# A nanobody against a putative Se/S carrier protein-like domain

One arginine stood out at this site, lying on a strand where the nanobody's CDR3 met the target, a putative Se/S carrier protein-like domain-containing protein. None of these binders was made or assayed, so all structures and outcomes are computed.

Target: MRRKRQYIVLSFASTARAMGWEKECAARGIPGRLIPLPSEITAGCGLGWRMPPEDWQAWQSQLNDAGYDAATPVEQ

Starting nanobody: QVQLVESGGGLVQAGGSLRLSCTASGYTLSTYVVAWYRQAPGKERELVAAIISSGRTIYADSVKGRFTISRDNTKNTVSLQMDSLKPEDTAVYYCNAFDESDWYDPEREFWGQGTQVTVSS

In silico complex, binder last:
């Protein structure tokens, strides 16, 4: 049985918050990447931070309330 | 399979312009999300600009007003026009593309090999 891959996607209210998040993660070495979200996702600014869930769990408490609106699990 | 090819990089003086192009062989990009990322030495890759299938565009604050991303479906090309270039724009620029239905899976994305942009003072 093949294991499903899961990611966490953070959303942001503005491009400025998304870019600030990208910069903070780069400075701290937090895994993930800022991606453009598809057109059907209309909430927020259209950018999301996609990262592995184990990394989200490891970093979450240090990054809480740091400018994202929601963290949503996604699967393929 | 789908391969992305970047072109248009090079050496330019500050204040100058370059136009990067990204094309896909054998497939259309019209329904794809296409983005440009860049990576300077010693730094992580960062998002520069993106165009989604609807035509909506997104820009990093550091390039807004200076860079323009555009799509030409008749040429199956996405371009990044870079004006008023600064030394801080020096980086390898990568084209990235994915079908909107695959946005959740980094293994389904396509990347080019990168093109060097060097802006001298």
């Amino acid at each position: 049985m093949r294991r499903k891959r899961q990611y966490i996607v953070l959303s942001f209210a503005s491009t400025a918050r998304a870019m600030g998040w990208e910069k903070e993660c780069a400075a701290r070495g937090i895994p993930g990447r800022l991606i453009p979200l598809p057109s059907e996702i209309t909430a927020g600014c259209g950018l999301g931070w996609r990262m592995p869930p184990e990394d989200w769990q490891a970093w979450q408490s240090q990054l809480n309330d740091a400018g994202y609106d929601a963290a949503t699990p996604v699967e393929q | 399979q789908v391969q992305l090819v970047e072109s248009g990089g090079g050496l330019v003086q500050a204040g100058g312009s370059l136009r990067l192009s990204c094309t896909a062989s054998g497939y259309t990009l019209s329904t794809y999300v296409v983005a440009w990322y860049r990576q300077a030495p010693g730094k992580e890759r960062e998002l520069v600009a993106a165009i989604i299938s609807s035509g909506r565009t997104i820009y990093a604050d550091s390039v807004k007003g200076r860079f323009t991303i555009s799509r030409d479906n008749t040429k199956n090309t996405v371009s990044l026009q870079m004006d008023s270039l600064k030394p801080e724009d020096t980086a390898v620029y990568y084209c990235n593309a994915f079908d909107e239905s695959d946005w959740y899976d980094p293994e389904r994305e396509f990347w080019g090999q990168g093109t060097q942009v060097t802006v001298s003072s």

Numbering runs sequentially along each chain, without an antibody scheme. That arginine was target Arg50. Every candidate was built on the reference, the best design so far, and compared with it.

## CDR3 and the target's arginines

Changing binder arginine 108 to lysine was predicted to improve binding. Neither CDR3 side chain kept a steady contact with the target, so the contacts did not explain the gain. This candidate became the reference.

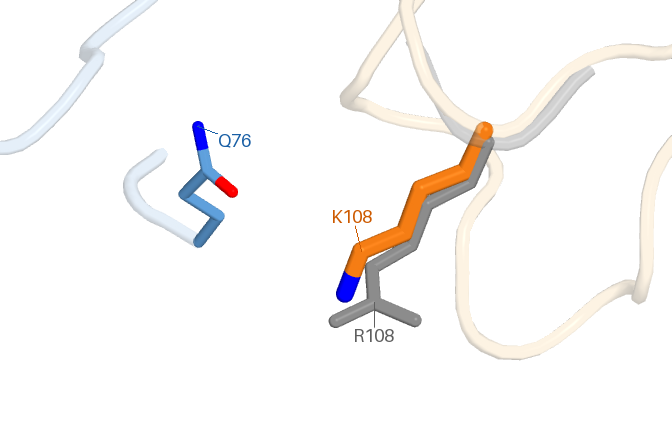
Arginine 108 to lysine near target Gln76, with the old side chain gray, the new one orange and the target blue. These views use one predicted model apiece and draw its polar contacts as dashes; the text goes by what most predictions agree on, which may be fewer bonds.

With isoleucine 52 to valine, proline 106 to aspartate and glutamate 109 to valine, the binder was predicted to bind better. In CDR3, Asp106 replaced proline's packing against target Tyr7 and Arg50 with a salt bridge to Arg50. Val109 gave up salt bridges to target Arg33 and Arg50 and simply rested against Arg33. In CDR2, Val52 still touched target Ser39, to which binder Ser53 and Ser54 gained hydrogen bonds, while framework Tyr37 lost its contacts. All three substitutions were kept, though none could be credited alone.

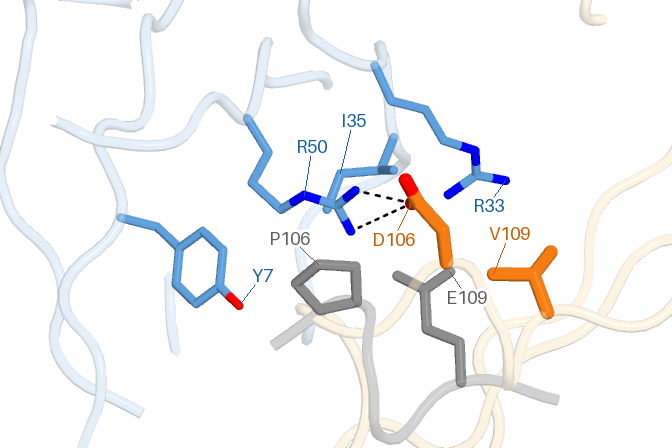
Proline 106 to aspartate and glutamate 109 to valine, with target Tyr7, Arg33, Ile35 and Arg50.

The asparagine 96 to aspartate variant was computed to engage the target far less strongly and was dropped. A glancing contact with target Arg33 became a salt bridge, but binder Trp103 lost target Tyr7, and binder Tyr104 lost its backbone hydrogen bond to target Arg50. The new charge pair may have come at the expense of how CDR3 sat.

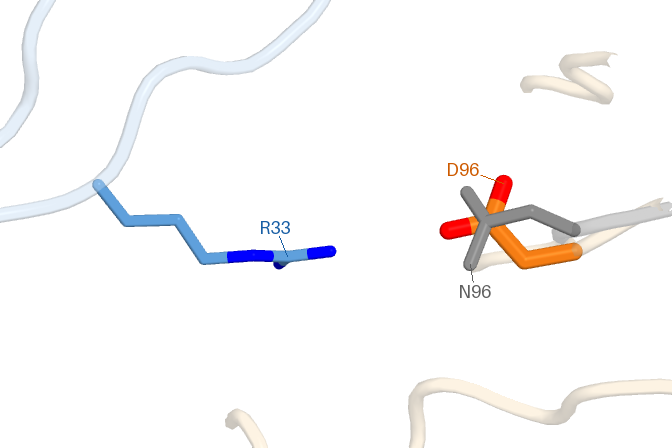
Asparagine 96 to aspartate beside target Arg33.

## The Ser39 loop and the Tyr7 strand

Serine 53 to histidine left the predicted hold about as it was, and the reference stayed. The backbone hydrogen bond to target Ser39 survived, while the side-chain bonds from binder positions 53 and 54 disappeared, suggesting that those were dispensable.

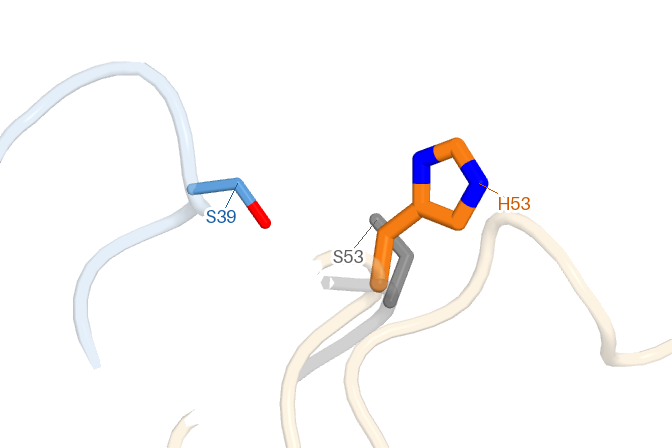
Serine 53 to histidine beside target Ser39.

Tyrosine 104 to histidine shifted computed binding sharply for the worse and was discarded. Tyrosine had lain against target Tyr7 and Gln76, its backbone bonded to Arg50, whereas the variant could not be placed reliably. A smaller, more polar ring presumably suited this surface poorly.

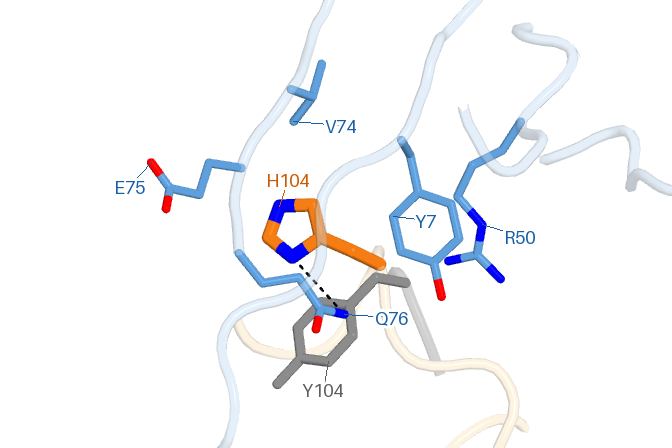
Tyrosine 104 to histidine, with target Tyr7, Arg50 and Gln76.

Combining serine 54 to histidine, isoleucine 58 to leucine and tyrosine 104 to isoleucine greatly diminished predicted binding, so the reference stood. His54 kept the backbone bond to target Ser39, but Leu58 lost target Pro36. Ile104 touched target Tyr7, Arg50 and Gln76 without the backbone bond, and binder Trp103 lost packing against Tyr7 and Arg50. Either loop could have been responsible.

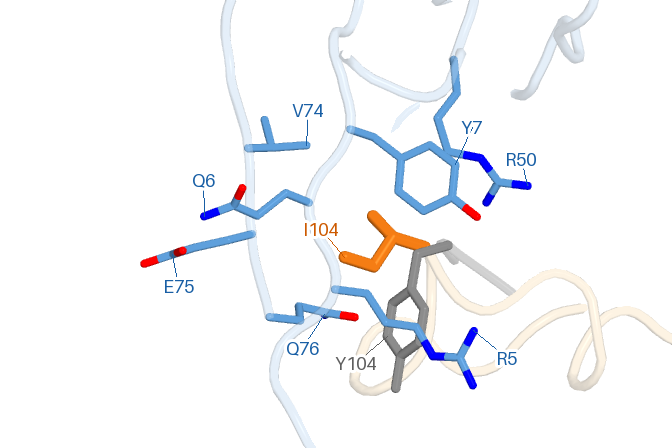
Tyrosine 104 to isoleucine, with target Arg5, Tyr7, Arg50 and Gln76.

Valine 52 to methionine, glutamate 100 to leucine and tyrosine 104 to tryptophan were predicted to impair binding severely and were not kept. No dependable complex emerged. Binder Glu100 had hydrogen-bonded to both the backbone and side chain of target Ser39, which a leucine side chain cannot do, and the other two substitutions added bulk at existing contacts.

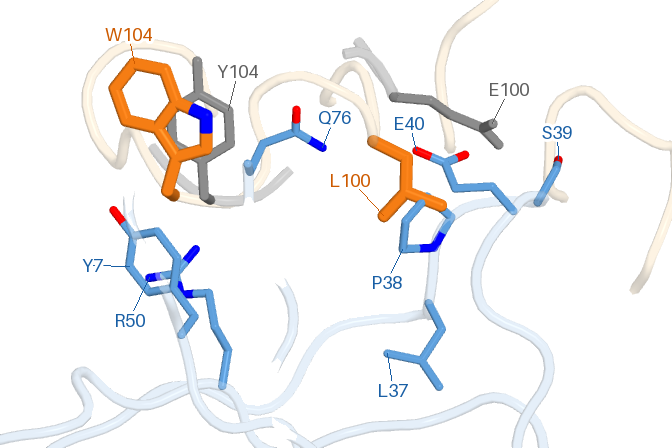
Glutamate 100 to leucine and tyrosine 104 to tryptophan, laid onto the earlier pose, with target Tyr7, Ser39, Glu40 and Arg50.

## Around the target's prolines

With alanine 50 to leucine, tryptophan 103 to isoleucine and tyrosine 104 to leucine, predicted binding was much worse, and the candidate was set aside. Trp103 had spanned target Val9, Pro38, Ile41 and Val74, a hydrophobic patch that the smaller isoleucine no longer reached. Binder Leu50 only grazed target Pro36, where alanine had fitted, while Leu104 lay against target Arg5, Tyr7 and Arg50. The whole binder shifted, losing CDR2 contacts with target Ser39 and gaining framework contacts with target Glu22 and Lys23.

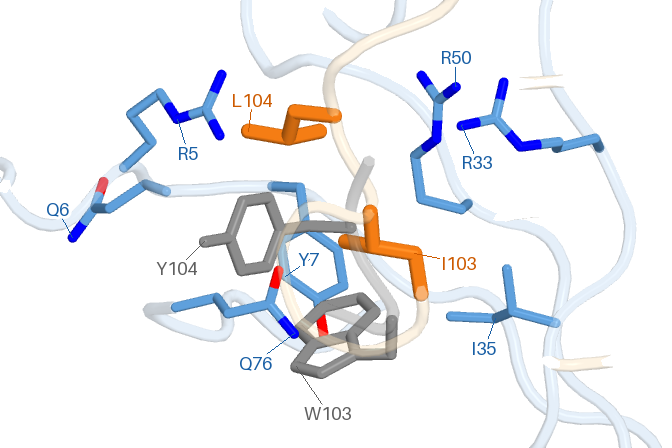
Tryptophan 103 to isoleucine and tyrosine 104 to leucine, with target Tyr7, Arg33, Arg50 and Gln76.

The variant carrying serine 54 to asparagine, arginine 56 to phenylalanine and tryptophan 103 to glutamine was computed to engage far more weakly and was abandoned. Its position on the target was uncertain. Binder Arg56 had hydrogen-bonded to the backbone of target Leu37 and Pro38, which a phenyl ring cannot do, and glutamine offered little to replace tryptophan's hydrophobic face.

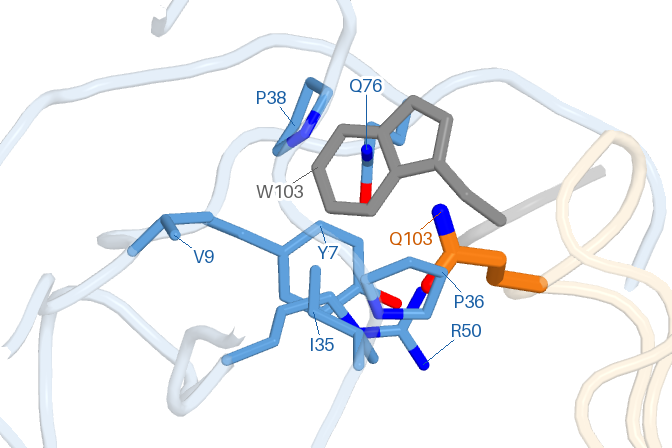
Tryptophan 103 to glutamine, with target Tyr7, Val9, Pro38 and Arg50.

Valine 33 to methionine, serine 53 to tyrosine and phenylalanine 98 to valine left the predicted hold much looser, with no convincing placement, and were dropped. Binder Val33, in CDR1, had sat against target Pro36, which Phe98 only brushed. Larger side chains beside target Pro36 and Ser39 may have crowded the loop, although histidine had been tolerated at 53.

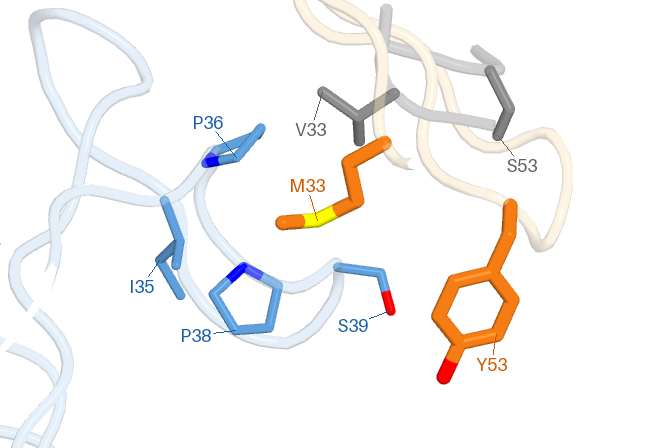
Valine 33 to methionine and serine 53 to tyrosine, with target Pro36, Pro38 and Ser39.

Valine 33 to asparagine, serine 54 to valine and aspartate 105 to serine moved modelled binding steeply downward, and the reference remained. Again no trustworthy arrangement was found. Binder Asp105 had only skimmed target Arg50, so a polar group against target Pro36 or a branched one beside Ser39 seemed likelier causes.

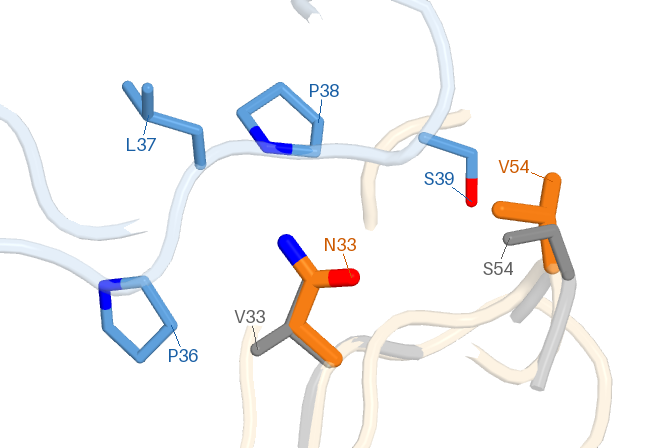
Valine 33 to asparagine and serine 54 to valine, laid onto the earlier pose, with target Pro36 and Ser39.

For isoleucine 58 to glutamate, tyrosine 104 to arginine and aspartate 106 to glycine, expected binding fell greatly, and none was retained. The model could not settle on a complex, but each change had a plausible cost. Glutamate put charge where isoleucine had covered target Pro36, Gly46 and Leu47, arginine brought positive charge near target Arg50, and glycine removed the salt bridge to it.

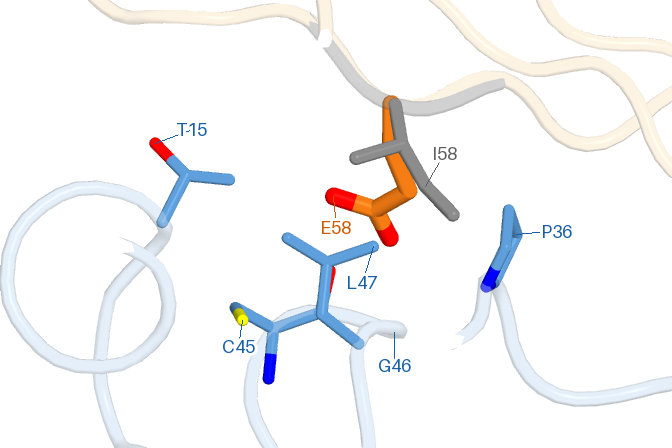
Isoleucine 58 to glutamate, laid onto the earlier pose, with target Pro36, Gly46 and Leu47.

## The surface between Arg5 and Gln76

Tyrosine 104 to phenylalanine made little difference to predicted binding, and the reference was unchanged. The ring spread to target Arg5, Gln6, Val74 and Glu75, and its backbone bond moved from target Arg50 to Tyr7. Elsewhere, binder Tyr59 lost its bond to target Thr15. The hydroxyl at 104 appeared unnecessary.

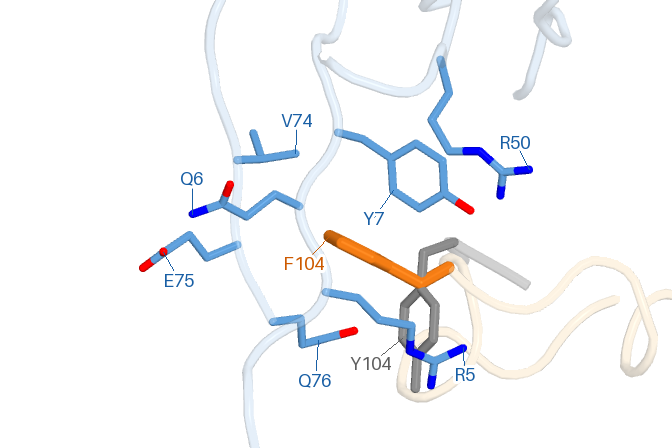
Tyrosine 104 to phenylalanine, with target Arg5, Tyr7, Val74 and Gln76.

With serine 54 to alanine, tyrosine 59 to histidine and tyrosine 104 to leucine, the binder was predicted to bind better, and this became the reference. Ala54 kept the backbone bond to target Ser39, while His59 only grazed target Thr15. Leu104 lost the backbone bond to target Arg50 but nestled among Arg5, Tyr7, Arg50, Val74, Glu75 and Gln76. Binder Asp105 gained a salt bridge to Arg5, and binder Ser101 a backbone bond to Gln76. A compact hydrophobic residue may have let CDR3 settle better, but leucine was never tested alone and had fared badly in the candidate lacking Trp103.

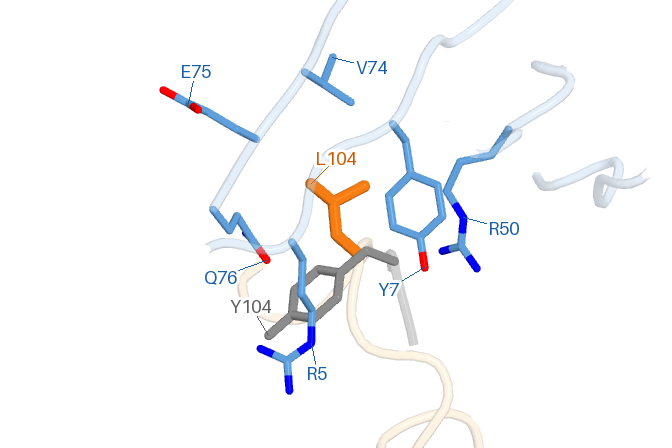
Tyrosine 104 to leucine, with target Arg5, Tyr7, Arg50, Val74 and Gln76.

The variant with phenylalanine 98 to methionine, aspartate 102 to glutamine and leucine 104 to tryptophan was expected to engage far less strongly and was discarded. Met98 gained packing against target Ile35 and Pro36, but Gln102 made no lasting contact and Trp104 merely brushed target Arg50. The new links to target Arg5 and Gln76 vanished too, perhaps because tryptophan was too bulky for leucine's place.

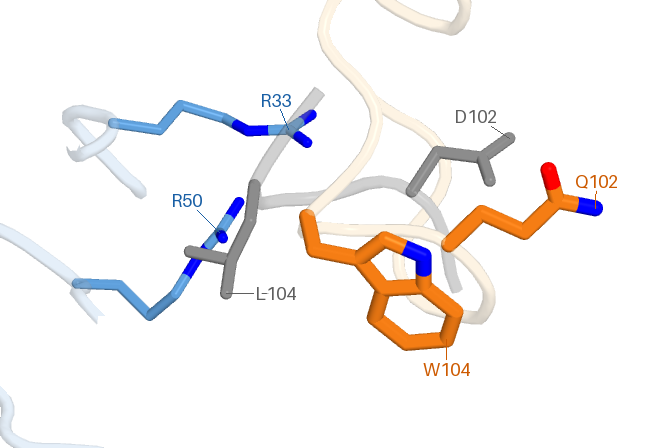
Leucine 104 to tryptophan and aspartate 102 to glutamine, with the old binder laid onto the new pose near target Arg33 and Arg50.

Valine 52 to phenylalanine, leucine 104 to tyrosine and valine 109 to glutamine left the computed hold far looser and were dropped. No reliable complex was obtained. Tyrosine had served at 104 before, and binder Val109 had hardly reached target Arg33, so crowding of target Ser39 by Phe52 was a reasonable suspicion.

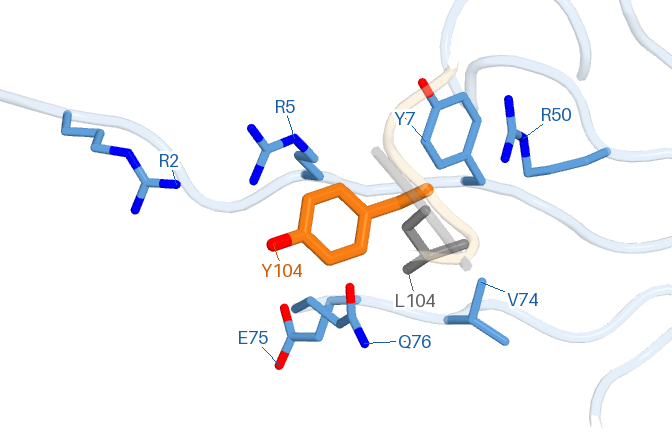
Leucine 104 to tyrosine, laid onto the earlier pose, with target Arg5, Tyr7, Arg50 and Gln76.

Phenylalanine 98 to alanine, leucine 104 to asparagine and aspartate 105 to asparagine shifted predicted binding very unfavorably and were not kept. Ala98 now touched target Ala16, and Asn104 grazed target Arg17, away from its former partners. Asn105 had no stable contact. Losing both hydrophobic packing and the salt bridge to target Arg5 may have released CDR3 from its site.

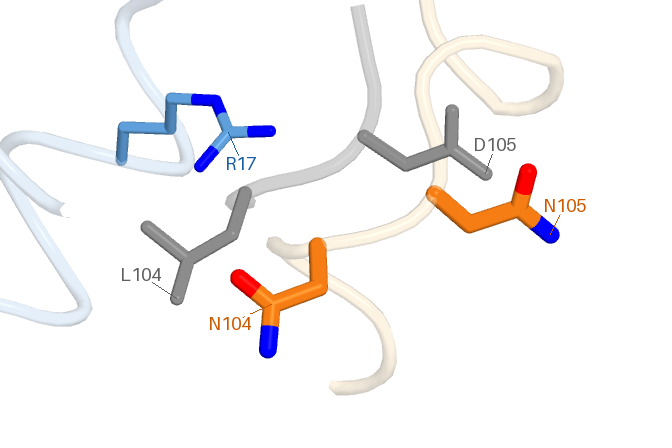
Leucine 104 to asparagine and aspartate 105 to asparagine, with the old binder laid onto the new pose near target Arg17.

## What the target wants

The best design carried Val52, Ala54, His59, Leu104, Asp106, Lys108 and Val109. It was predicted to bind far better than the starting nanobody, with a confidently modelled interface.

Best design: QVQLVESGGGLVQAGGSLRLSCTASGYTLSTYVVAWYRQAPGKERELVAAIVSAGRTIHADSVKGRFTISRDNTKNTVSLQMDSLKPEDTAVYYCNAFDESDWLDDEKVFWGQGTQVTVSS

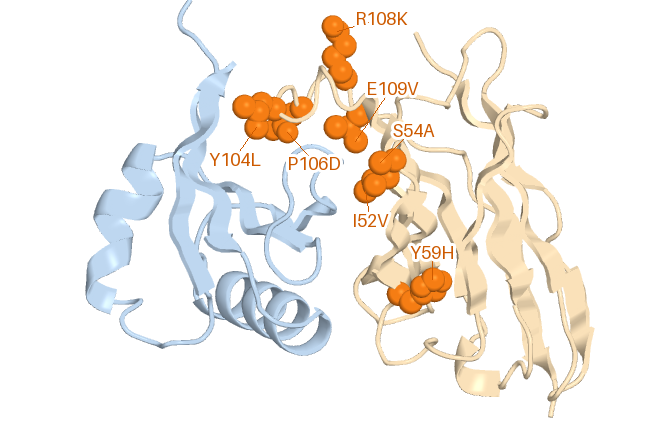
The whole final complex, with the target pale blue, the binder pale orange and side chains that differ from the start as orange spheres.

The predictions favored a hydrophobic centre in CDR3, with Trp103 over target Val9, Ile35, Pro38, Ile41 and Val74. Beside it, position 104 accommodated leucine, tyrosine or phenylalanine against target Tyr7 and Gln76. Acidic residues complemented the target's arginines, with binder Asp105 meeting Arg5 and Asp106 meeting Arg33 and Arg50.

Target Pro36 was best served by the modest nonpolar side chains of binder Val33, Ala50 and Ile58. The target's Ser39 loop took hydrogen bonds from binder Arg56, Glu100 and the backbone at 53 and 54, with Val52 alongside.

The clearest things to avoid, each tested alone, were histidine at 104 and aspartate at 96, despite the latter's salt bridge. The predictions also disfavored replacing Trp103, enlarging position 52, placing polar groups against target Pro36 and putting tryptophan at 104, though that evidence came only from combined substitutions.